Biochemist: Our target is a helix-turn-helix transcriptional regulator from Comamonadaceae, possibly just one domain of it, and the binder is an antibody Fv.

Target sequence: MQLNRTKPEAPVYIQGPRLRQRWGISNSTFYEKLKAGVIPAPEYPFGPSKPYWRMEAIERFEDASKVGA

Starting Fv: VH: QVQLVQSGAEVKKPGASVKVSCKASGYTDTNYIDHWVRQAPGQGLEWMGRIIASIDGIKYAPRLQDRVTMTRDTSTSTVYMELSSLRSEDTAVYYCARYVDKEHYYWGQGTTVTVSS VL: DVVMTQSPLSLPVTLGQPASISCKSSQSHLSKIGKNRLNWFQQRPGQSPRRLIYEASNRSSGVPDRFSGSGSGTDFTLKISRVEAEDVGVYYCMQYRQRPYTFGQGTRLEIK

Predicted complex (target, then binder):
């Protein structure tokens, strides 16, 4: 009997410009809130100069902090 | 306990602007989302936009984005919705609503705006 | 825009009998964290709306337990186990997964 293996689902990412559009905030406000730790920290899956956010992490943040969809 | 009290009814001519206020009492934290929703006579509800207070995030319904402006004044605990270039189809009751958390979602009493030629 | 389709649009009910309202969506409202982004609102005659159900199945504070919500993804149901006179009004579903947020057309509940 052979057990089947399933792959984990690949993460879905969003970059800063689309995240700002999602929330309707200016670039300066976004950066300020990011530095203040209000907005979740990014990840760097494709190198240190390109920040990305997991959509799961964004939705968890929105749910917990009332920064709603 | 939060109460949302809106400004009084307005009668406007086409092409004018209207600014509706919504004053909150009983809650001064910045951890809330304010929505504006309107209801034309005999019709259903239409979402107009919202402000996320904690990050100053403002989003409008695309159909209204060129005519609507939403602002807030933290010193008076008041939020505003301004709709410009009014048309007869903008005749409606305008509601503010505040989402505070999963258990607490509050509505203002509504403001009737009538646009007549 | 996501289209929310309610049925029936008119719902006459005998006092004490159950009522059921369907809300179907053109797109799924299941979030990446497993939450259905769907509200149910009640608007009694001459009053502002109030939220009855959030996340498809959770009753808001102060809502009687005769109200229940169910469903996932694209198909949702609001049920009233025993209709009371105070339940007269219009019921709306609303999706809040995608902007603009959109409401169903409303279901008018009346006592026959």
């Amino acid at each position: 009997m052979q057990l089947n293996r399933t792959k984990p689902e690949a993460p879905v990412y969003i970059q800063g410009p689309r995240l700002r559009q999602r929330w309707g905030i200016s670039n300066s406000t976004f950066y300020e809130k990011l530095k203040a730790g209000v907005i979740p920290a990014p990840e760097y899956p494709f190198g240190p100069s390109k920040p990305y956010w997991r959509m799961e992490a964004i939705e968890r943040f929105e749910d917990a902090s009332k920064v709603g969809a | 306990q939060v109460q949302l009290v809106q400004s009084g009814a307005e009668v406007k001519k086409p092409g004018a602007s209207v600014k509706v206020s919504c004053k909150a009492s009983g809650y001064t934290d910045t951890n809330y989302i304010d929505h504006w929703v309107r209801q034309a006579p005999g019709q259903g509800l239409e979402w107009m936009g919202r402000i996320i207070a904690s990050i100053d995030g403002i989003k409008y319904a695309p159909r209204l984005q060129d005519r609507v402006t939403m602002t807030r004044d933290t010193s008076t605990s008041t939020v505003y919705m301004e709709l410009s270039s009014l048309r007869s189809e903008d005749t409606a009751v305008y509601y503010c609503a505040r989402y505070v958390d999963k258990e607490h979602y509050y509505w203002g009493q509504g403001t009737t705006v009538t646009v007549s030629s | 825009d996501v289209v929310m389709t309610q049925s029936p649009l008119s719902l006459p009910v005998t006092l004490g009998q159950p009522a059921s309202i369907s809300c179907k969506s053109s797109q799924s409202h299941l979030s990446k964290i497993g939450k259905n982004r769907l509200n149910w609102f009640q608007q009694r005659p001459g009053q502002s709306p109030r939220r009855l159900i959030y996340e498809a199945s959770n009753r808001s504070s102060g809502v009687p337990d005769r109200f229940s919500g169910s469903g996932s993804g694209t198909d949702f149901t609001l049920k009233i186990s025993r209709v009371e006179a105070e339940d007269v009004g219009v019921y709306y579903c609303m999706q809040y997964r995608q902007r603009p947020y959109t409401f169903g057309q409303g279901t008018r509940l009346e006592i026959k």

Where does the antibody sit?

Structural biologist: Across two largely helical stretches, Q21 to K33 and E56 to D63, and the tail from K66 onward. Antibody residues carry HC or LC for heavy or light chain, numbered sequentially along each; unprefixed residues are the target's. All structures and effects on binding are computed predictions, not measurements.

Biochemist: The first trial is HC D56->S, where the CDR-H2 aspartate only grazes G24 and I25. Would dropping it mean missing a better binder?

Structural biologist: No, predicted binding declines. The variant has no reliable pose, so contacts can't tell us why.

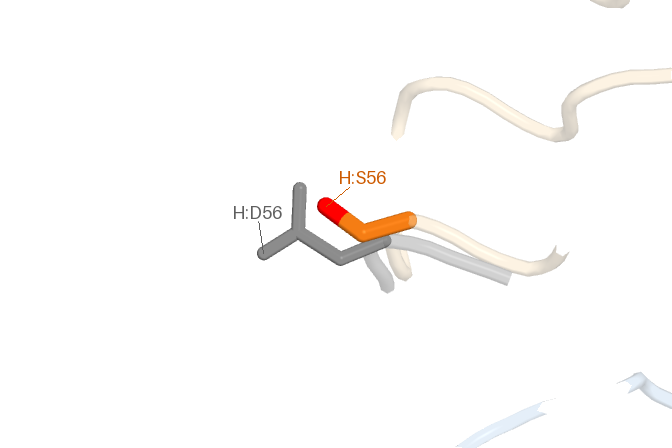
HC D56->S, with the old side chain gray and the new one orange; target residues, blue in close-ups, are too distant to appear here. These views use one predicted model apiece and draw its polar contacts as dashes; a bond that most other predictions lack is treated as absent in the text.

Biochemist: In CDR-L3, LC R99 lies against the like-charged R22 and hydrogen-bonds to its backbone. Is LC R99->Y beneficial?

Structural biologist: No, it's predicted to be inconsequential. Tyrosine hardly reaches R22, so relief from repulsion may offset the lost contacts.

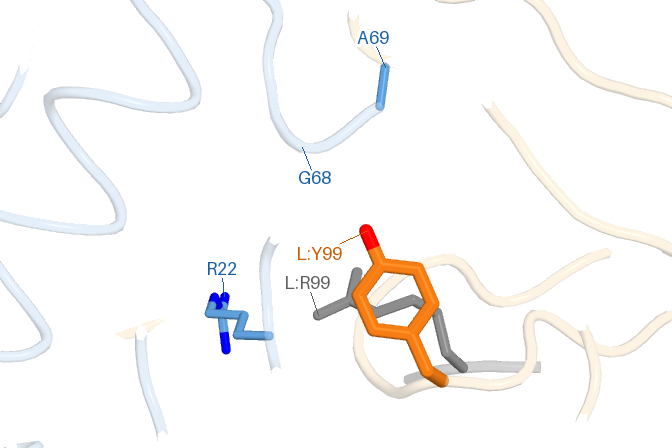
LC R99->Y with target R22, G68 and A69.

Biochemist: Nearby, LC R97 forms a salt bridge with E59 and also sits close to R22. Does LC R97->K improve or spoil binding?

Structural biologist: Neither, in the model. Lysine makes no steady contact, but LC S31 gains a hydrogen bond to E59, perhaps compensating. We stay with the starting design.

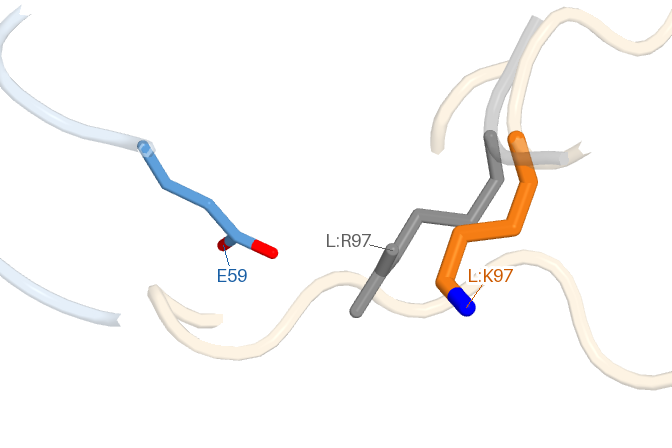
LC R97->K with target E59.

Biochemist: In CDR-L1, LC K32 rests on E59 and hydrogen-bonds to it through its own backbone. Would I miss a better binder by skipping LC K32->Y?

Structural biologist: Yes, it's predicted to bind better and becomes the best design so far. Tyrosine retains those contacts and adds V12, M55 and E56, while LC S31 bonds to E59. Covering this partly hydrophobic patch may outweigh losses elsewhere, including the salt bridge from HC K102 to D63.

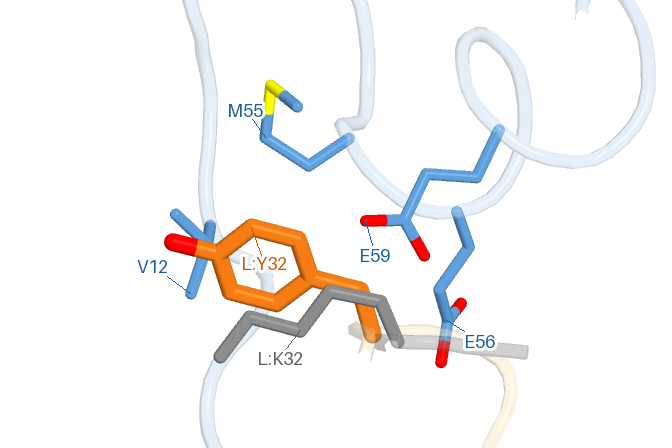
LC K32->Y with target V12, M55, E56 and E59.

Biochemist: With that ring spanning V12, M55, E56 and E59, can LC Y32->N be regarded as beneficial?

Structural biologist: No, predicted binding is about the same, so tyrosine stays. Asparagine touches only M55 and E59, but an extra hydrogen bond to E59 may help make up the difference.

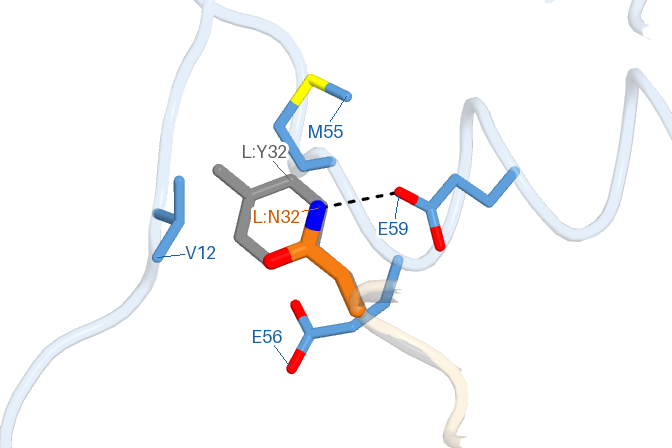
LC Y32->N with target V12, M55, E56 and E59.

Biochemist: HC I33 in CDR-H1 touches K66, V67 and G68, and HC I55 in CDR-H2 touches W23 and I25. Does HC I33->T + HC I55->L help or hurt?

Structural biologist: It greatly improves predicted binding, and both swaps carry forward. Threonine hydrogen-bonds to the K66 backbone, and leucine nestles against W23 and F61. HC H35 also engages G68 and A69, and HC I52 reaches W23. A better-anchored tail and a snugger hydrophobic fit could both contribute; neither swap can take sole credit.

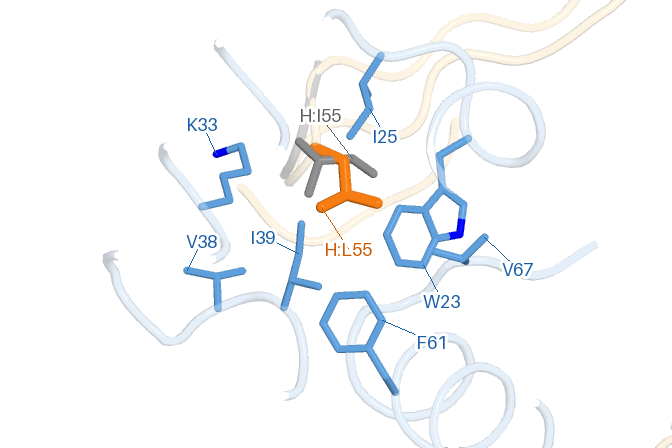
HC I55->L with target W23, I25, K33, V38, I39, F61 and V67.

Biochemist: LC Y32 now contacts L3, V12, M55 and E59. If I leave out LC Y32->M, am I losing a better binder?

Structural biologist: No, modelled binding declines. Methionine covers V12, M55, E56 and E59 but misses L3, and hydrogen bonds from LC S31 to E59 and HC H35 to G68 disappear. Hydrophobicity alone seems insufficient here.

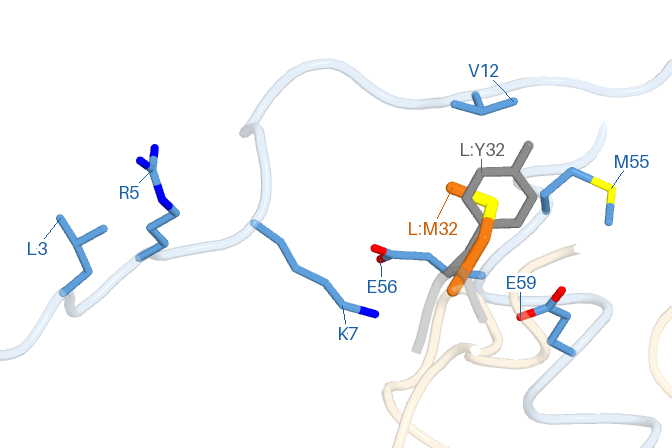
LC Y32->M with target residues including L3, V12, M55, E56 and E59.

Biochemist: In CDR-H2, HC I52 sits against W23 and V67. Does HC I52->Y benefit engagement?

Structural biologist: No, it's predicted to be highly detrimental. Tyrosine touches the same pair, but backbone hydrogen bonds from HC S54 to K33 and HC I58 to W23 are lost. The bulky ring probably displaces the loop.

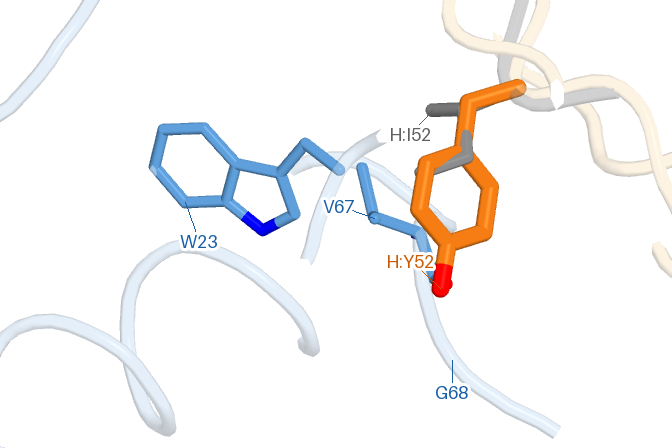
HC I52->Y with target W23, V67 and G68.

Biochemist: HC Y99 in CDR-H3 lies along K66 and G68. Does HC Y99->L tend to improve binding or spoil it?

Structural biologist: The prediction suggests neither, so tyrosine remains. Leucine keeps the G68 contact, and HC K102 gains one with D63. A sizeable nonpolar side chain may be enough here.

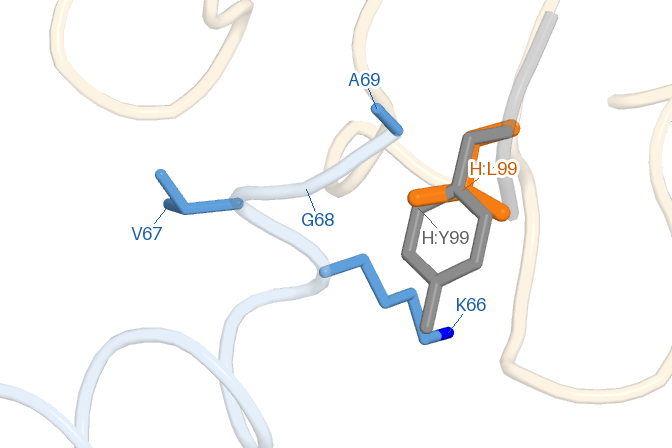
HC Y99->L with target K66, V67, G68 and A69.

Biochemist: Back at the isoleucine touching W23 and V67, would omitting HC I52->M cost us a better binder?

Structural biologist: No, predicted binding falls. Methionine holds V67 but loses W23, and hydrogen bonds from HC R50 to R22 and HC S54 to K33 go, although HC N31 gains contacts. Compact, branched isoleucine seems to fit better than either replacement.

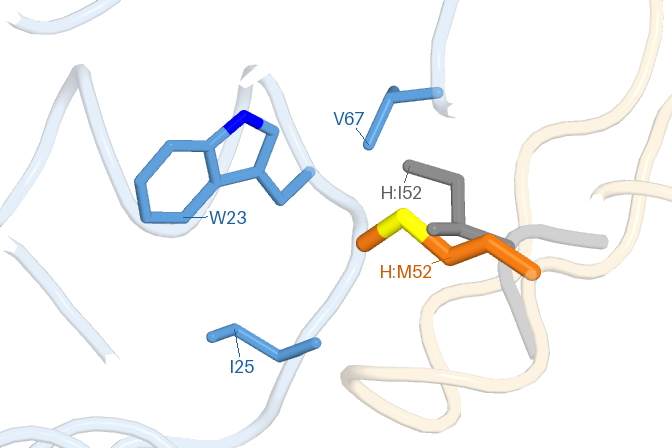
HC I52->M with target W23, I25 and V67.

Biochemist: LC Y32->T replaces the ring lying over L3, V12, M55 and E59. Is that beneficial?

Structural biologist: No, it's detrimental in the model. Threonine touches M55 and E56 and adds a hydrogen bond to E59, but gives up L3 and V12. Lost coverage may matter, yet asparagine makes a similar trade without penalty in the earlier background, so contacts don't fully explain this.

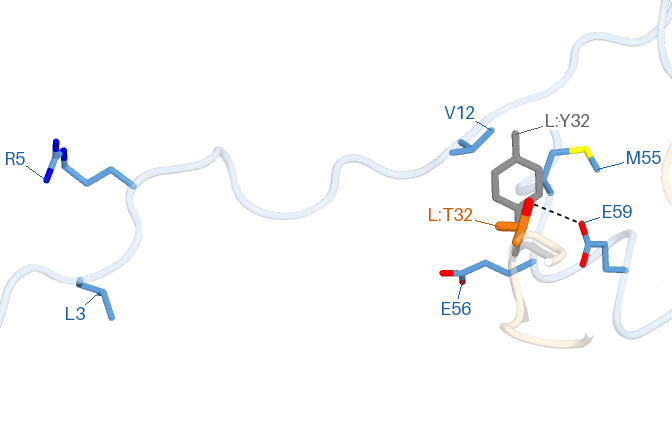
LC Y32->T with target L3, R5, V12, M55, E56 and E59.

Biochemist: HC G57 in CDR-H2 just brushes W23, G24 and I25. Is binding improved or spoiled by HC G57->Q?

Structural biologist: Badly spoiled, by prediction. Glutamine contacts W23 and bonds to its backbone, but HC I58 loses its own bond there, HC I52 leaves W23, and HC R50 loses its bond to R22. Glycine's small size or backbone freedom probably lets this loop seat properly.

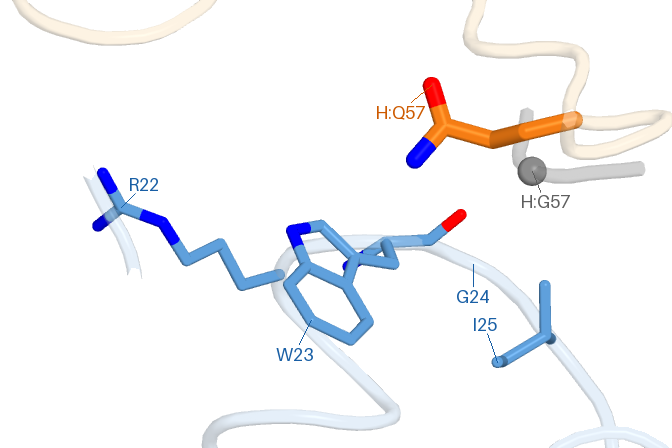
HC G57->Q with target R22, W23, G24 and I25.

Biochemist: In the same loop, the backbone of HC S54 hydrogen-bonds to K33. Would dropping HC S54->I mean missing a better binder?

Structural biologist: Yes, keep it; predicted binding improves, making this the best design so far. Isoleucine preserves the bond and reaches V38, while HC L55 gains I39. That likely extends the hydrophobic contact area.

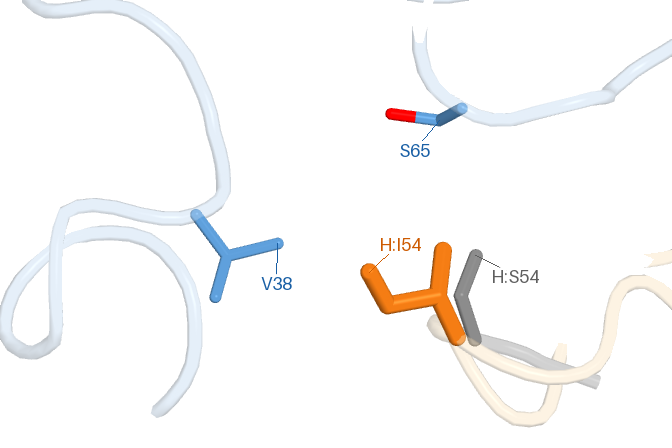
HC S54->I with target V38 and S65.

Biochemist: HC Y99 now runs along the tail from K66 to A69. Can HC Y99->S be counted as beneficial?

Structural biologist: No, it's expected to weaken binding. Serine only skims K66 and A69, while HC H35 shifts its bond from G68 to A69 and LC K35 loses a salt bridge with D63. Serine is probably too small to support the tail.

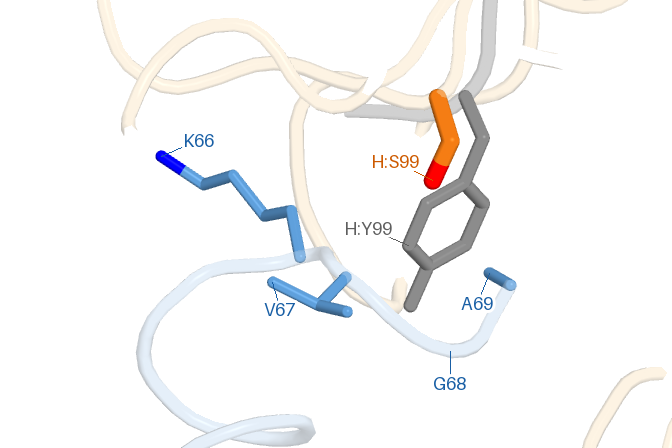
HC Y99->S with target K66, V67, G68 and A69.

Biochemist: HC I58 in CDR-H2 pairs backbone to backbone with W23 and G24. Does HC I58->T strengthen or weaken binding?

Structural biologist: It weakens it in the model. Both backbone bonds survive, but HC R50 loses its bond to W23. Isoleucine may act indirectly, by helping to position that arginine.

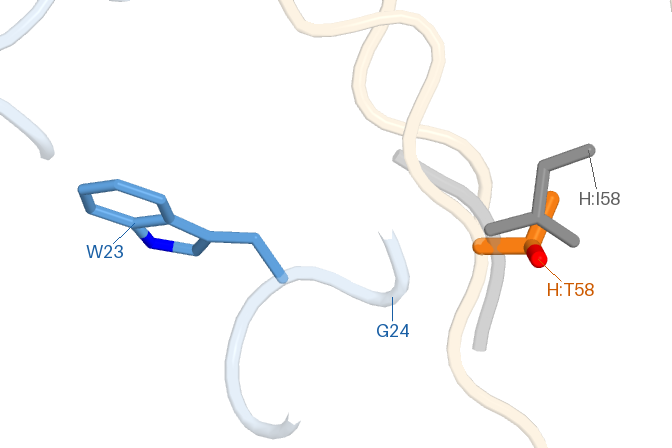
HC I58->T with target W23 and G24.

Biochemist: HC Y99->N again replaces the tyrosine lining K66 to A69. Would I overlook a better binder by setting it aside?

Structural biologist: No, computed binding declines. Asparagine touches only A69, and HC H35 loses its G68 bond as other tail contacts rearrange. Taken with leucine and serine, this suggests the position needs nonpolar bulk.

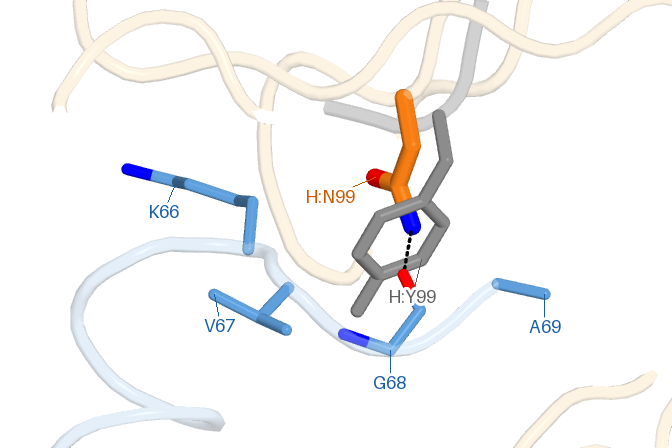
HC Y99->N with target K66, V67, G68 and A69.

Biochemist: HC I54 leans on V38, with its backbone bonded to K33. Is HC I54->N beneficial?

Structural biologist: No, the predicted loss is large. The K33 bond persists, but the V38 contact vanishes, as does a bond from LC N39 to A69. As with serine, a polar side chain seems a poor partner for that valine.

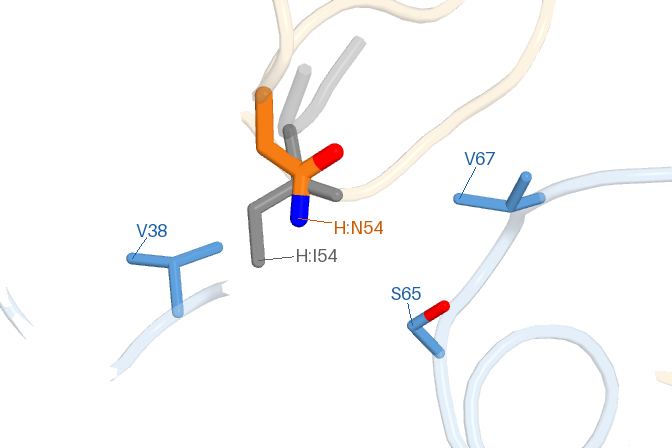
HC I54->N with target V38, S65 and V67.

Biochemist: HC G57 lightly touches W23 through I25, and HC K59, also in CDR-H2, bonds to the Q21 backbone. Does HC G57->Y + HC K59->R improve or spoil binding?

Structural biologist: It's predicted to spoil it severely, and there is no trustworthy pose to inspect. The glutamine trial makes losing glycine a plausible cause, but these two swaps can't be separated.

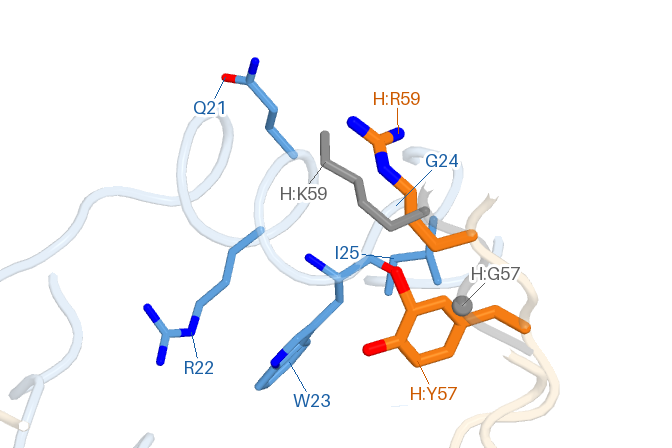
HC G57->Y + HC K59->R with target Q21, R22, W23, G24 and I25.

Biochemist: Which design comes out best overall?

Structural biologist: The one carrying HC I33->T + HC S54->I + HC I55->L + LC K32->Y. Its interface is confidently modelled, and it's predicted to bind far better than the start.

Its sequence: VH: QVQLVQSGAEVKKPGASVKVSCKASGYTDTNYTDHWVRQAPGQGLEWMGRIIAILDGIKYAPRLQDRVTMTRDTSTSTVYMELSSLRSEDTAVYYCARYVDKEHYYWGQGTTVTVSS VL: DVVMTQSPLSLPVTLGQPASISCKSSQSHLSYIGKNRLNWFQQRPGQSPRRLIYEASNRSSGVPDRFSGSGSGTDFTLKISRVEAEDVGVYYCMQYRQRPYTFGQGTRLEIK

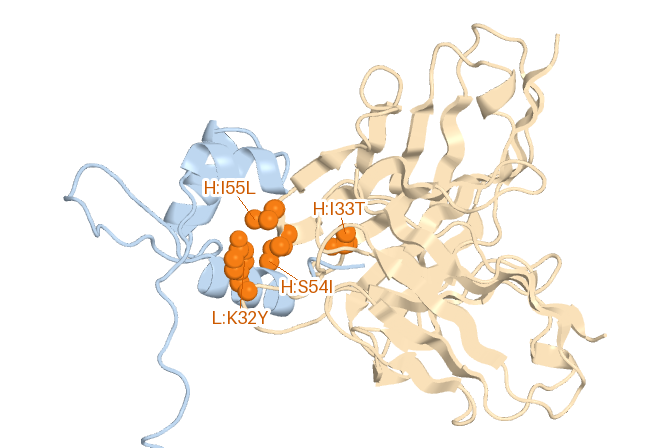
The whole final complex, target pale blue and binder pale orange, with side chains that differ from the start as orange spheres.

Biochemist: So what does this target want from a binder?

Structural biologist: The predictions favor a closely fitting CDR-H2 with branched hydrophobic side chains: HC I52 against W23 and V67, HC I54 against V38, and HC L55 against W23, I39 and F61. Alongside them, HC R50, HC I58 and HC K59 hydrogen-bond to the backbone from Q21 to G24, with glycine at HC 57.

Along the tail, they favor tyrosine or leucine at HC 99, with HC T33 and HC H35 bonding to the target backbone, though HC T33 and HC L55 are supported only as a pair. At LC 32, tyrosine covers V12, M55 and E59, and asparagine does comparably in the one background tried. LC K35 and LC R37 supply positive charge opposite D63, while LC 97 and LC 99 each tolerate the one swap tried.

The predictions argue against tyrosine or methionine at HC 52, small polar residues at HC 54 or HC 99, and lysine, methionine or threonine at LC 32. They also favor leaving HC D56, HC G57 and HC I58 alone, even though these offer the target little side-chain contact.